Biochemist: The target is the secretion system C-terminal sorting domain-containing protein from Flavipsychrobacter stenotrophus.

Target sequence: MNDVTIIPNPAHNIISVQVTNSNTNGTVELINTIGQLVGKQAISSGTTSMDISALPTGLYIAVVHVNGAMVVKKVQKL

Starting nanobody, numbered sequentially: QVQLVETGGGLVQPGGSLRLSCTASGFTGEDYFATWYRQAPGKQRELVAVIISKQLSRNYTDSVRGRFTISRDNTKNMVYLQMNSLKPEDTAVYYCNVDVGDSWGQGTQVTVSS

Backbone model:
Amino acid sequence: MNDVTIIPNPAHNIISVQVTNSNTNGTVELINTIGQLVGKQAISSGTTSMDISALPTGLYIAVVHVNGAMVVKKVQKL
Amino acid sequence: QVQLVETGGGLVQPGGSLRLSCTASGFTGEDYFATWYRQAPGKQRELVAVIISKQLSRNYTDSVRGRFTISRDNTKNMVYLQMNSLKPEDTAVYYCNVDVGDSWGQGTQVTVSS
């Protein structure tokens, strides 16, 4: 079971992607509301930080692939 | 209230294809993504496909990538899942959703068996 949490939300500059299980090929992609990929980073078990300070204020969709599963989350950038 | 109706499931042999449809009604706001989930007996519901913005970004779990295609026709409030090269492990009830909604439809049963 893969439990994925993204905090803080809303966020200013940094989001933390927290995964309670790990695998060898996890990723997080941030996608804006018109479907453009604006950030991508490998993730592992525990916490992975992602710098979003350069992104415009707005809503983003995080697509997380971990341990063969996919999770989608909304992220509000301040 | 948002109402979701899934159709298109059925019994199919391994290697076969099905096209699932989802009608979403009762909402008046904007939505940013649509999803298909599935739930096999005794398992948790899992996300298998997401489409973000009506036509530009699609993502899939590894187990269905290359075999399933999510699509959307906003003029008819429809979300689709084209399922090709079906395997017994794809047997599940399939559910759609729009954004991260609390409401679920009945789902549509897909059974892949020889």

Structural biologist: Every structure and every gain or loss in binding we discuss is computed, not measured.

Biochemist: Is the nanobody predicted to improve with phenylalanine in place of Ile52 and leucine in place of Val100?

Structural biologist: Yes, it is. In CDR2, Phe52 keeps isoleucine's contacts with target Ile31 and Ile61 and adds Gly35 and Val63. In CDR3, Leu100 reaches target Val72, Lys73 and Lys74, where valine makes no lasting contact. Both larger side chains plausibly bury more nonpolar surface, though I cannot divide the credit. Both carry forward.

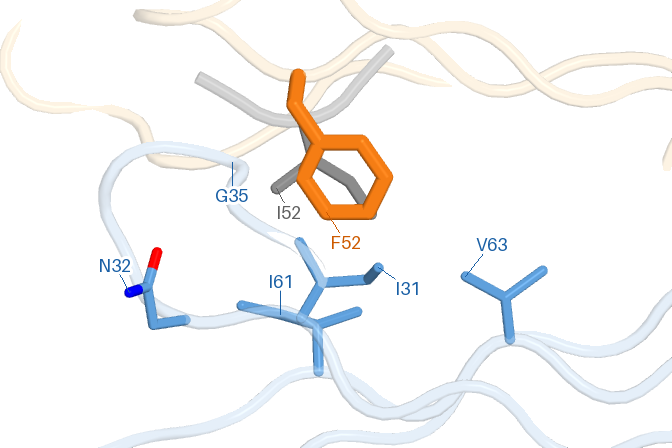
Phenylalanine in place of Ile52 near target Ile31, Gly35, Ile61 and Val63, with the old side chain gray, the new orange and target residues blue. Here and below, any dashes link polar atoms that lie close in one sampled model; only those that persist from model to model count as bonds in the text.

Biochemist: Would a mutant with asparagine in place of Tyr32 and valine in place of Leu100 beat that design?

Structural biologist: Probably not; it is predicted to fall far short. Tyr32, in CDR1, rests against target Thr33 and Leu59, which asparagine only grazes, and Val100 hardly reaches target Val72. Both replacements seem too small to preserve the packing.

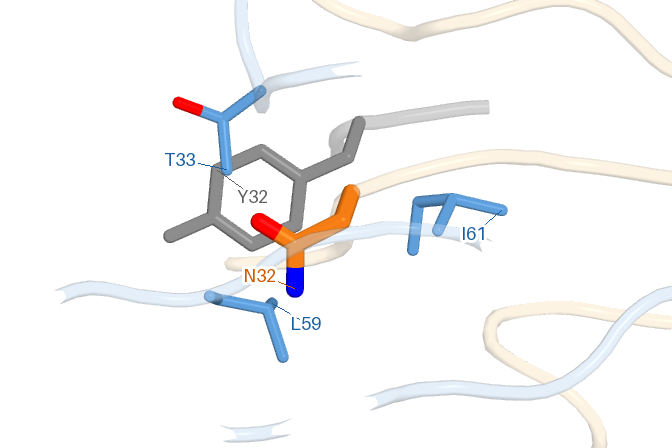
Asparagine in place of Tyr32, near target Thr33, Leu59 and Ile61.

Biochemist: What is your verdict on tyrosine in place of Phe33 and isoleucine in place of Leu100?

Structural biologist: Unfavourable; predicted binding goes down. Either ring at CDR1 position 33 meets target Ile61 and Val72, but Ile100 loses hold of the target's Val72 to Lys74 stretch, although binder Asp99 gains a salt bridge to that lysine. Isoleucine branches nearer the backbone than leucine, which may spoil its reach.

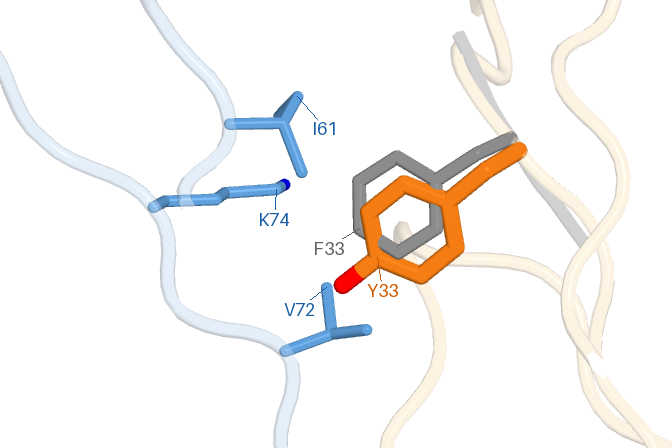
Tyrosine in place of Phe33, near target Ile61, Val72 and Lys74.

Biochemist: Is binding stronger with tyrosine in place of both Phe52 and Asn59, valine in place of Lys54 and histidine in place of Gln55?

Structural biologist: No, it is predicted to be much weaker. In the best design so far, Lys54 touches target Ile34, Gln55 bonds to it backbone to backbone, and Asn59 hydrogen-bonds to target Glu29 and His65. This rewritten CDR2 yields no reliable pose, so I cannot say which interactions fail.

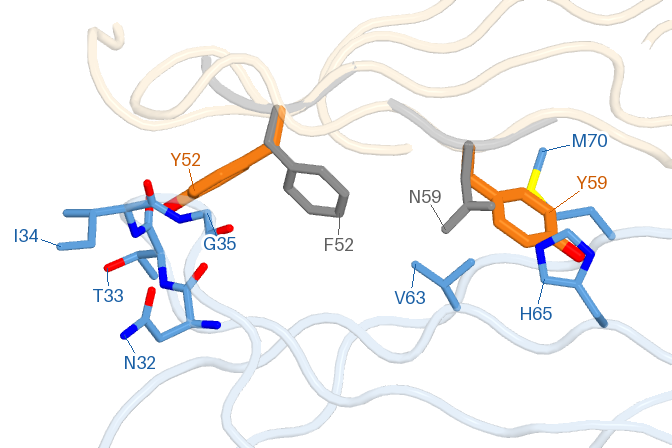
Tyrosine in place of Asn59 and Phe52, overlaid on the earlier pose near target Gly35, Val63, His65 and Met70.

Biochemist: Would leucine in place of Phe33 and asparagine in place of Leu100 make binding worse or better?

Structural biologist: Much worse, by prediction, with no trustworthy placement on the target. Both original residues touch target Val72, and a smaller side chain paired with a polar one may cover that hydrophobic spot poorly.

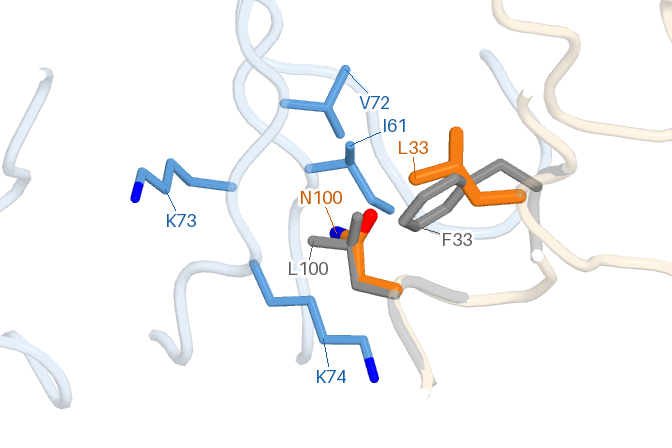
Asparagine in place of Leu100 and leucine in place of Phe33, overlaid on the earlier pose near target Ile61, Val72 and Lys74.

Biochemist: Do you expect an improvement from phenylalanine in place of Tyr32, leucine in place of both Phe33 and Phe52, and glycine in place of Leu100?

Structural biologist: No, I expect a large step backward. The pose is uncertain, but losing the rings around target Ile61 and the leucine against target Val72 presumably removes much of the hydrophobic contact.

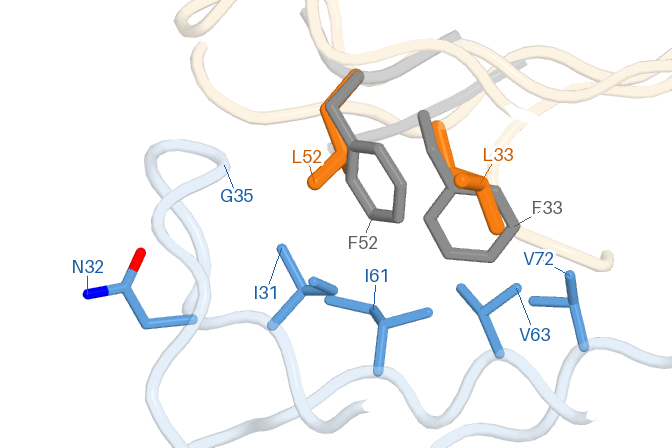
Leucine in place of Phe52 and Phe33, overlaid on the earlier pose near target Ile31, Ile61, Val63 and Val72.

Biochemist: If built, would a mutant with tryptophan in place of Phe33 and methionine in place of Phe52 beat the best design so far?

Structural biologist: Probably not; its modelled binding is far poorer. Trp33 keeps target Ile61 but trades Val72 for Leu59 and Tyr60, while Met52 loses target Ile61 and Val63. Both replacements are hydrophobic, so shape appears to matter too.

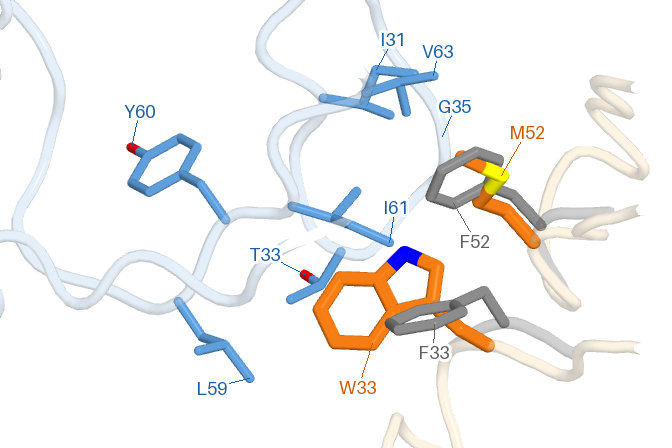
Methionine in place of Phe52 and tryptophan in place of Phe33, near target Ile31, Leu59, Tyr60 and Ile61.

Biochemist: How do you judge tyrosine in place of Phe52 alone?

Structural biologist: Very unfavourable; predicted binding drops sharply. Tyr52 keeps target Ile31 and Gly35 but loses Ile61 and Val63, and binder Gln55 and Ser57 lose their hydrogen bonds to the target backbone. The added hydroxyl probably fits this nonpolar patch badly and displaces the loop.

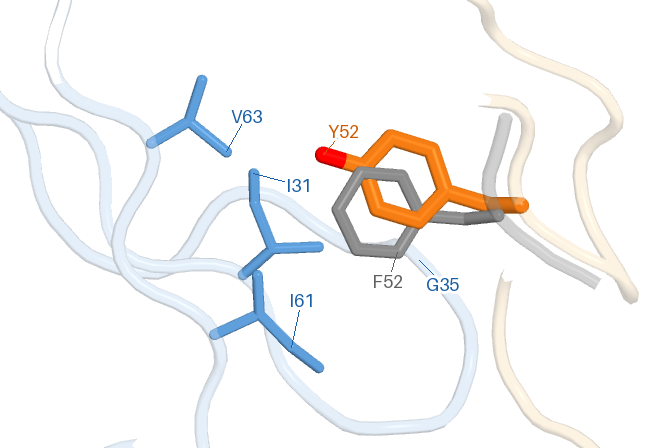
Tyrosine in place of Phe52, near target Ile31, Gly35, Ile61 and Val63.

Biochemist: Is a mutant with arginine in place of Phe52 and serine in place of Leu100 a stronger binder?

Structural biologist: No, it is computed to be far weaker. There is no dependable pose to inspect, but a charged group and a small polar one are unlikely substitutes for side chains that cover target Ile61 and Val72.

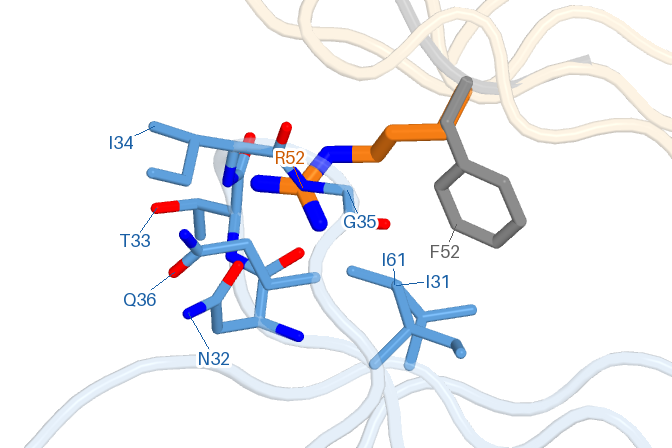
Arginine in place of Phe52, overlaid on the earlier pose near target Ile31, Gly35 and Ile61.

Biochemist: Suppose we put aspartate in place of Tyr32, asparagine in place of Phe52, glutamate in place of Asp99 and proline in place of Leu100. Worse or better?

Structural biologist: Far worse in the prediction, which leaves the new contacts unresolved. Small polar residues replace the rings lying on target Leu59 and Ile61, and proline might distort CDR3 beside its backbone hydrogen bond to target Lys74.

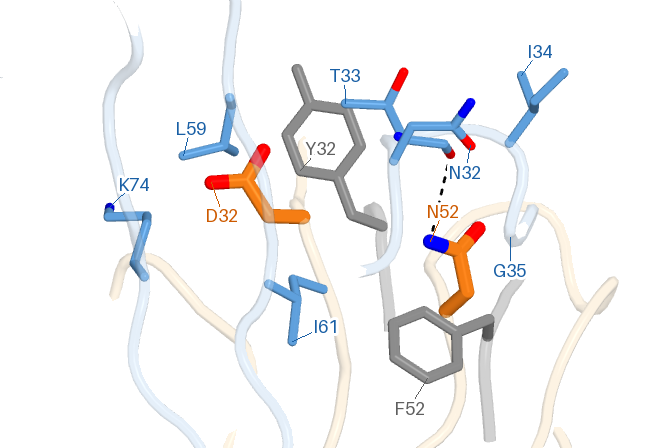
Asparagine in place of Phe52 and aspartate in place of Tyr32, near target Thr33, Gly35, Leu59 and Ile61.

Biochemist: Is arginine in place of Ser57 predicted to improve on the best design so far?

Structural biologist: Yes, it is an improvement. This CDR2 arginine keeps serine's hydrogen bond to the backbone of target Gly35 and also lies against target Ile31 and Leu37. Its long aliphatic stem probably extends the hydrophobic cover, outweighing the hydrogen bond lost between binder Asn59 and target His65. Arg57 carries forward.

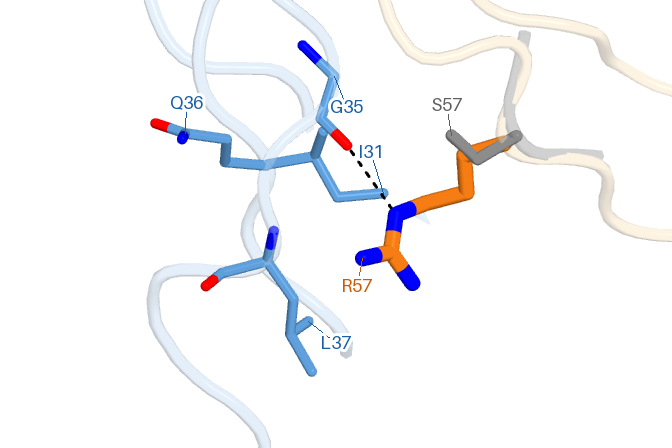
Arginine in place of Ser57, near target Ile31, Gly35 and Leu37.

Biochemist: Would arginine in place of Tyr32, isoleucine in place of Val50, leucine in place of Phe52 and serine in place of Asp99 beat that?

Structural biologist: Probably not; predicted binding falls a long way. Ile50 adds target Val72 to its Met70 contact, and Ser99 preserves the backbone hydrogen bond to target Lys74. However, Arg32 loses target Leu59, and Leu52 loses target Ile61 and Val63, which seem the likelier costs.

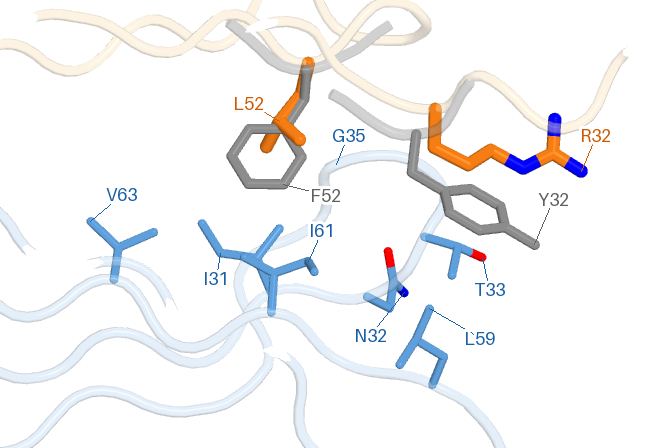
Leucine in place of Phe52 and arginine in place of Tyr32, near target Ile31, Thr33, Leu59 and Ile61.

Biochemist: What verdict would you give valine in place of Tyr32 and isoleucine in place of Phe52?

Structural biologist: Unfavourable; computed binding declines. Val32 keeps target Thr33 and exchanges Leu59 for Ile61. Ile52 holds target Ile31 and Ile61 but gives up Gly35 and Val63, again suggesting that the ring's breadth is useful.

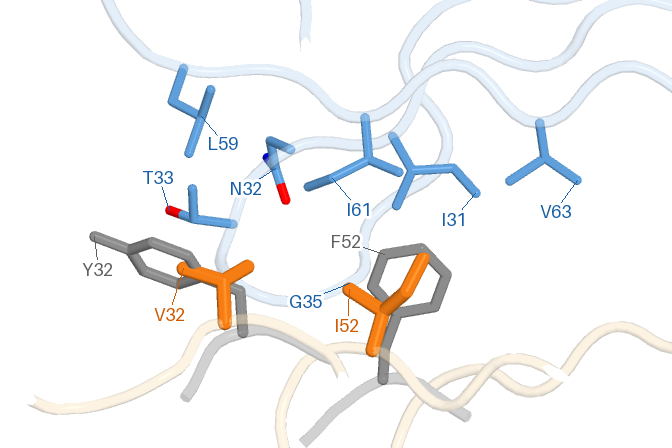
Isoleucine in place of Phe52 and valine in place of Tyr32, near target Ile31, Thr33, Ile61 and Val63.

Biochemist: With Arg57 now in the binder, does tyrosine in place of Phe52 strengthen binding?

Structural biologist: No, it is again predicted to be much weaker. Tyr52 retains target Ile61 this time but still misses Val63. Binder Arg57 gains a salt bridge to target Glu29 while losing Leu37 and its bond to Gly35. The hydroxyl seems unwelcome in either setting.

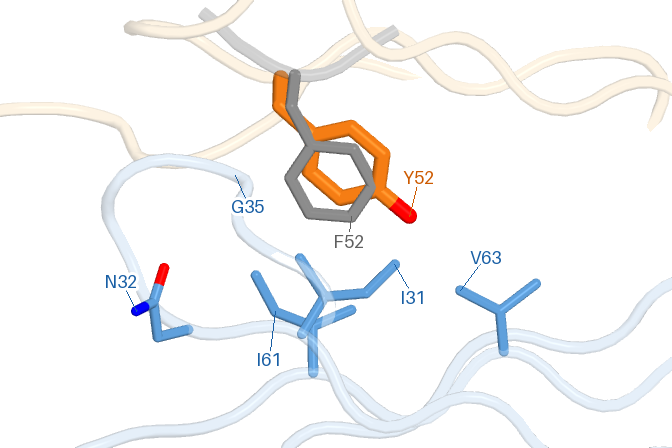
Tyrosine in place of Phe52, near target Ile31, Gly35, Ile61 and Val63.

Biochemist: Would binding be worse or better with proline in place of Glu30, isoleucine in place of Tyr32, arginine in place of Lys54 and serine in place of Gln55?

Structural biologist: Better, the prediction says. Ser55 hydrogen-bonds to the backbone of target Gly35, whereas glutamine bonds to Ile34. Binder Arg57 gives up its own Gly35 bond and forms a salt bridge with target Glu29. Arg54 touches target Ile34 as lysine does, Ile32 keeps target Thr33 but not Leu59, and binder position 30 makes no steady contact either way. The rearranged polar contacts may explain the gain, but no replacement is isolated. All four carry forward.

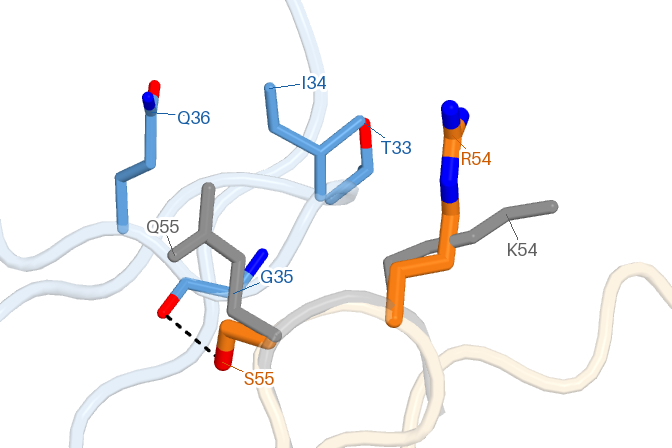
Serine in place of Gln55 and arginine in place of Lys54, near target Ile34, Gly35 and Gln36.

Biochemist: Is an improvement predicted for methionine in place of Phe33, tyrosine in place of Phe52, arginine in place of Ser55 and glycine in place of Asp99?

Structural biologist: No, a large step backward. Met33 leaves target Val72 for Ile31 and Val63, while Tyr52 hydrogen-bonds to target Glu29 but loses Gly35 and Ile61. Arg55 and Gly99 lose the bonds to target Gly35 and Lys74. Even framework Leu47 parts from target Val71 and Val72, suggesting that the whole binder shifts.

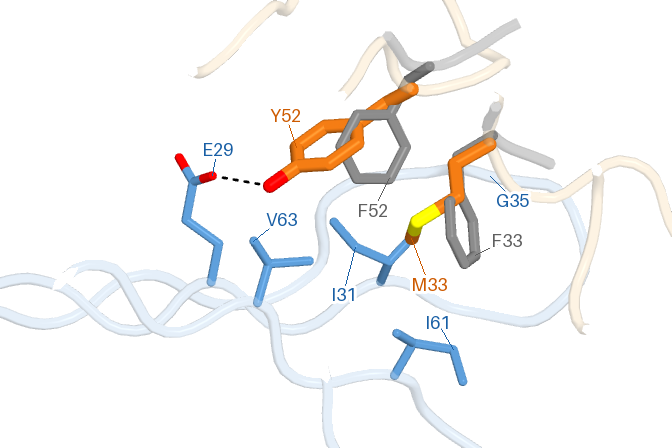
Tyrosine in place of Phe52 and methionine in place of Phe33, with the old binder overlaid on the new pose near target Glu29, Ile31, Ile61 and Val63.

Biochemist: Which design is best overall?

Structural biologist: The one carrying Pro30, Ile32, Phe52, Arg54, Ser55, Arg57 and Leu100, predicted to bind far better than the starting nanobody.

Its sequence is: QVQLVETGGGLVQPGGSLRLSCTASGFTGPDIFATWYRQAPGKQRELVAVIFSRSLRRNYTDSVRGRFTISRDNTKNMVYLQMNSLKPEDTAVYYCNVDLGDSWGQGTQVTVSS

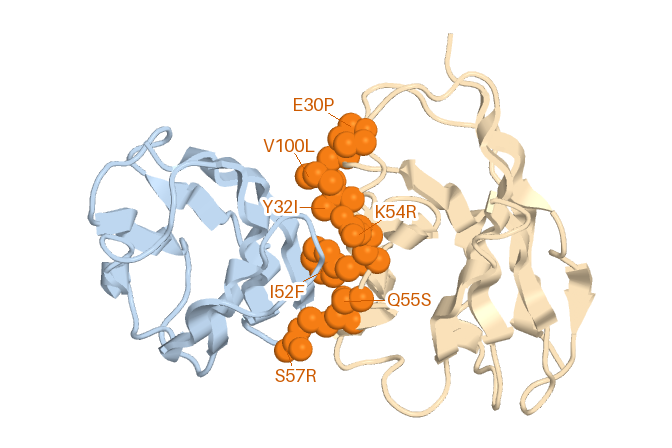
The final complex, with the target pale blue, the binder pale orange and side chains that differ from the start as orange spheres.

Biochemist: So what does this target want from a binder?

Structural biologist: The predictions favour closely fitting hydrophobic side chains on its strands: binder Phe52 over target Ile31, Ile61 and Val63, binder Phe33 over target Ile61 and Val72, and binder Leu100 against target Val72 and Lys74. Binder Leu47 and Val50 continue that surface around target Met70. The case for Phe52 is clearest, since positions 33 and 100 only change alongside others.

Around the target's Ile34 to Leu37 loop, they favour CDR2 residues that combine packing with polar bonds, notably Arg57 and possibly Ser55. Binder position 32 need not be aromatic, as isoleucine is accommodated. They argue against tyrosine at binder position 52 and, less directly, against smaller, polar or differently shaped side chains at positions 33, 52 and 100.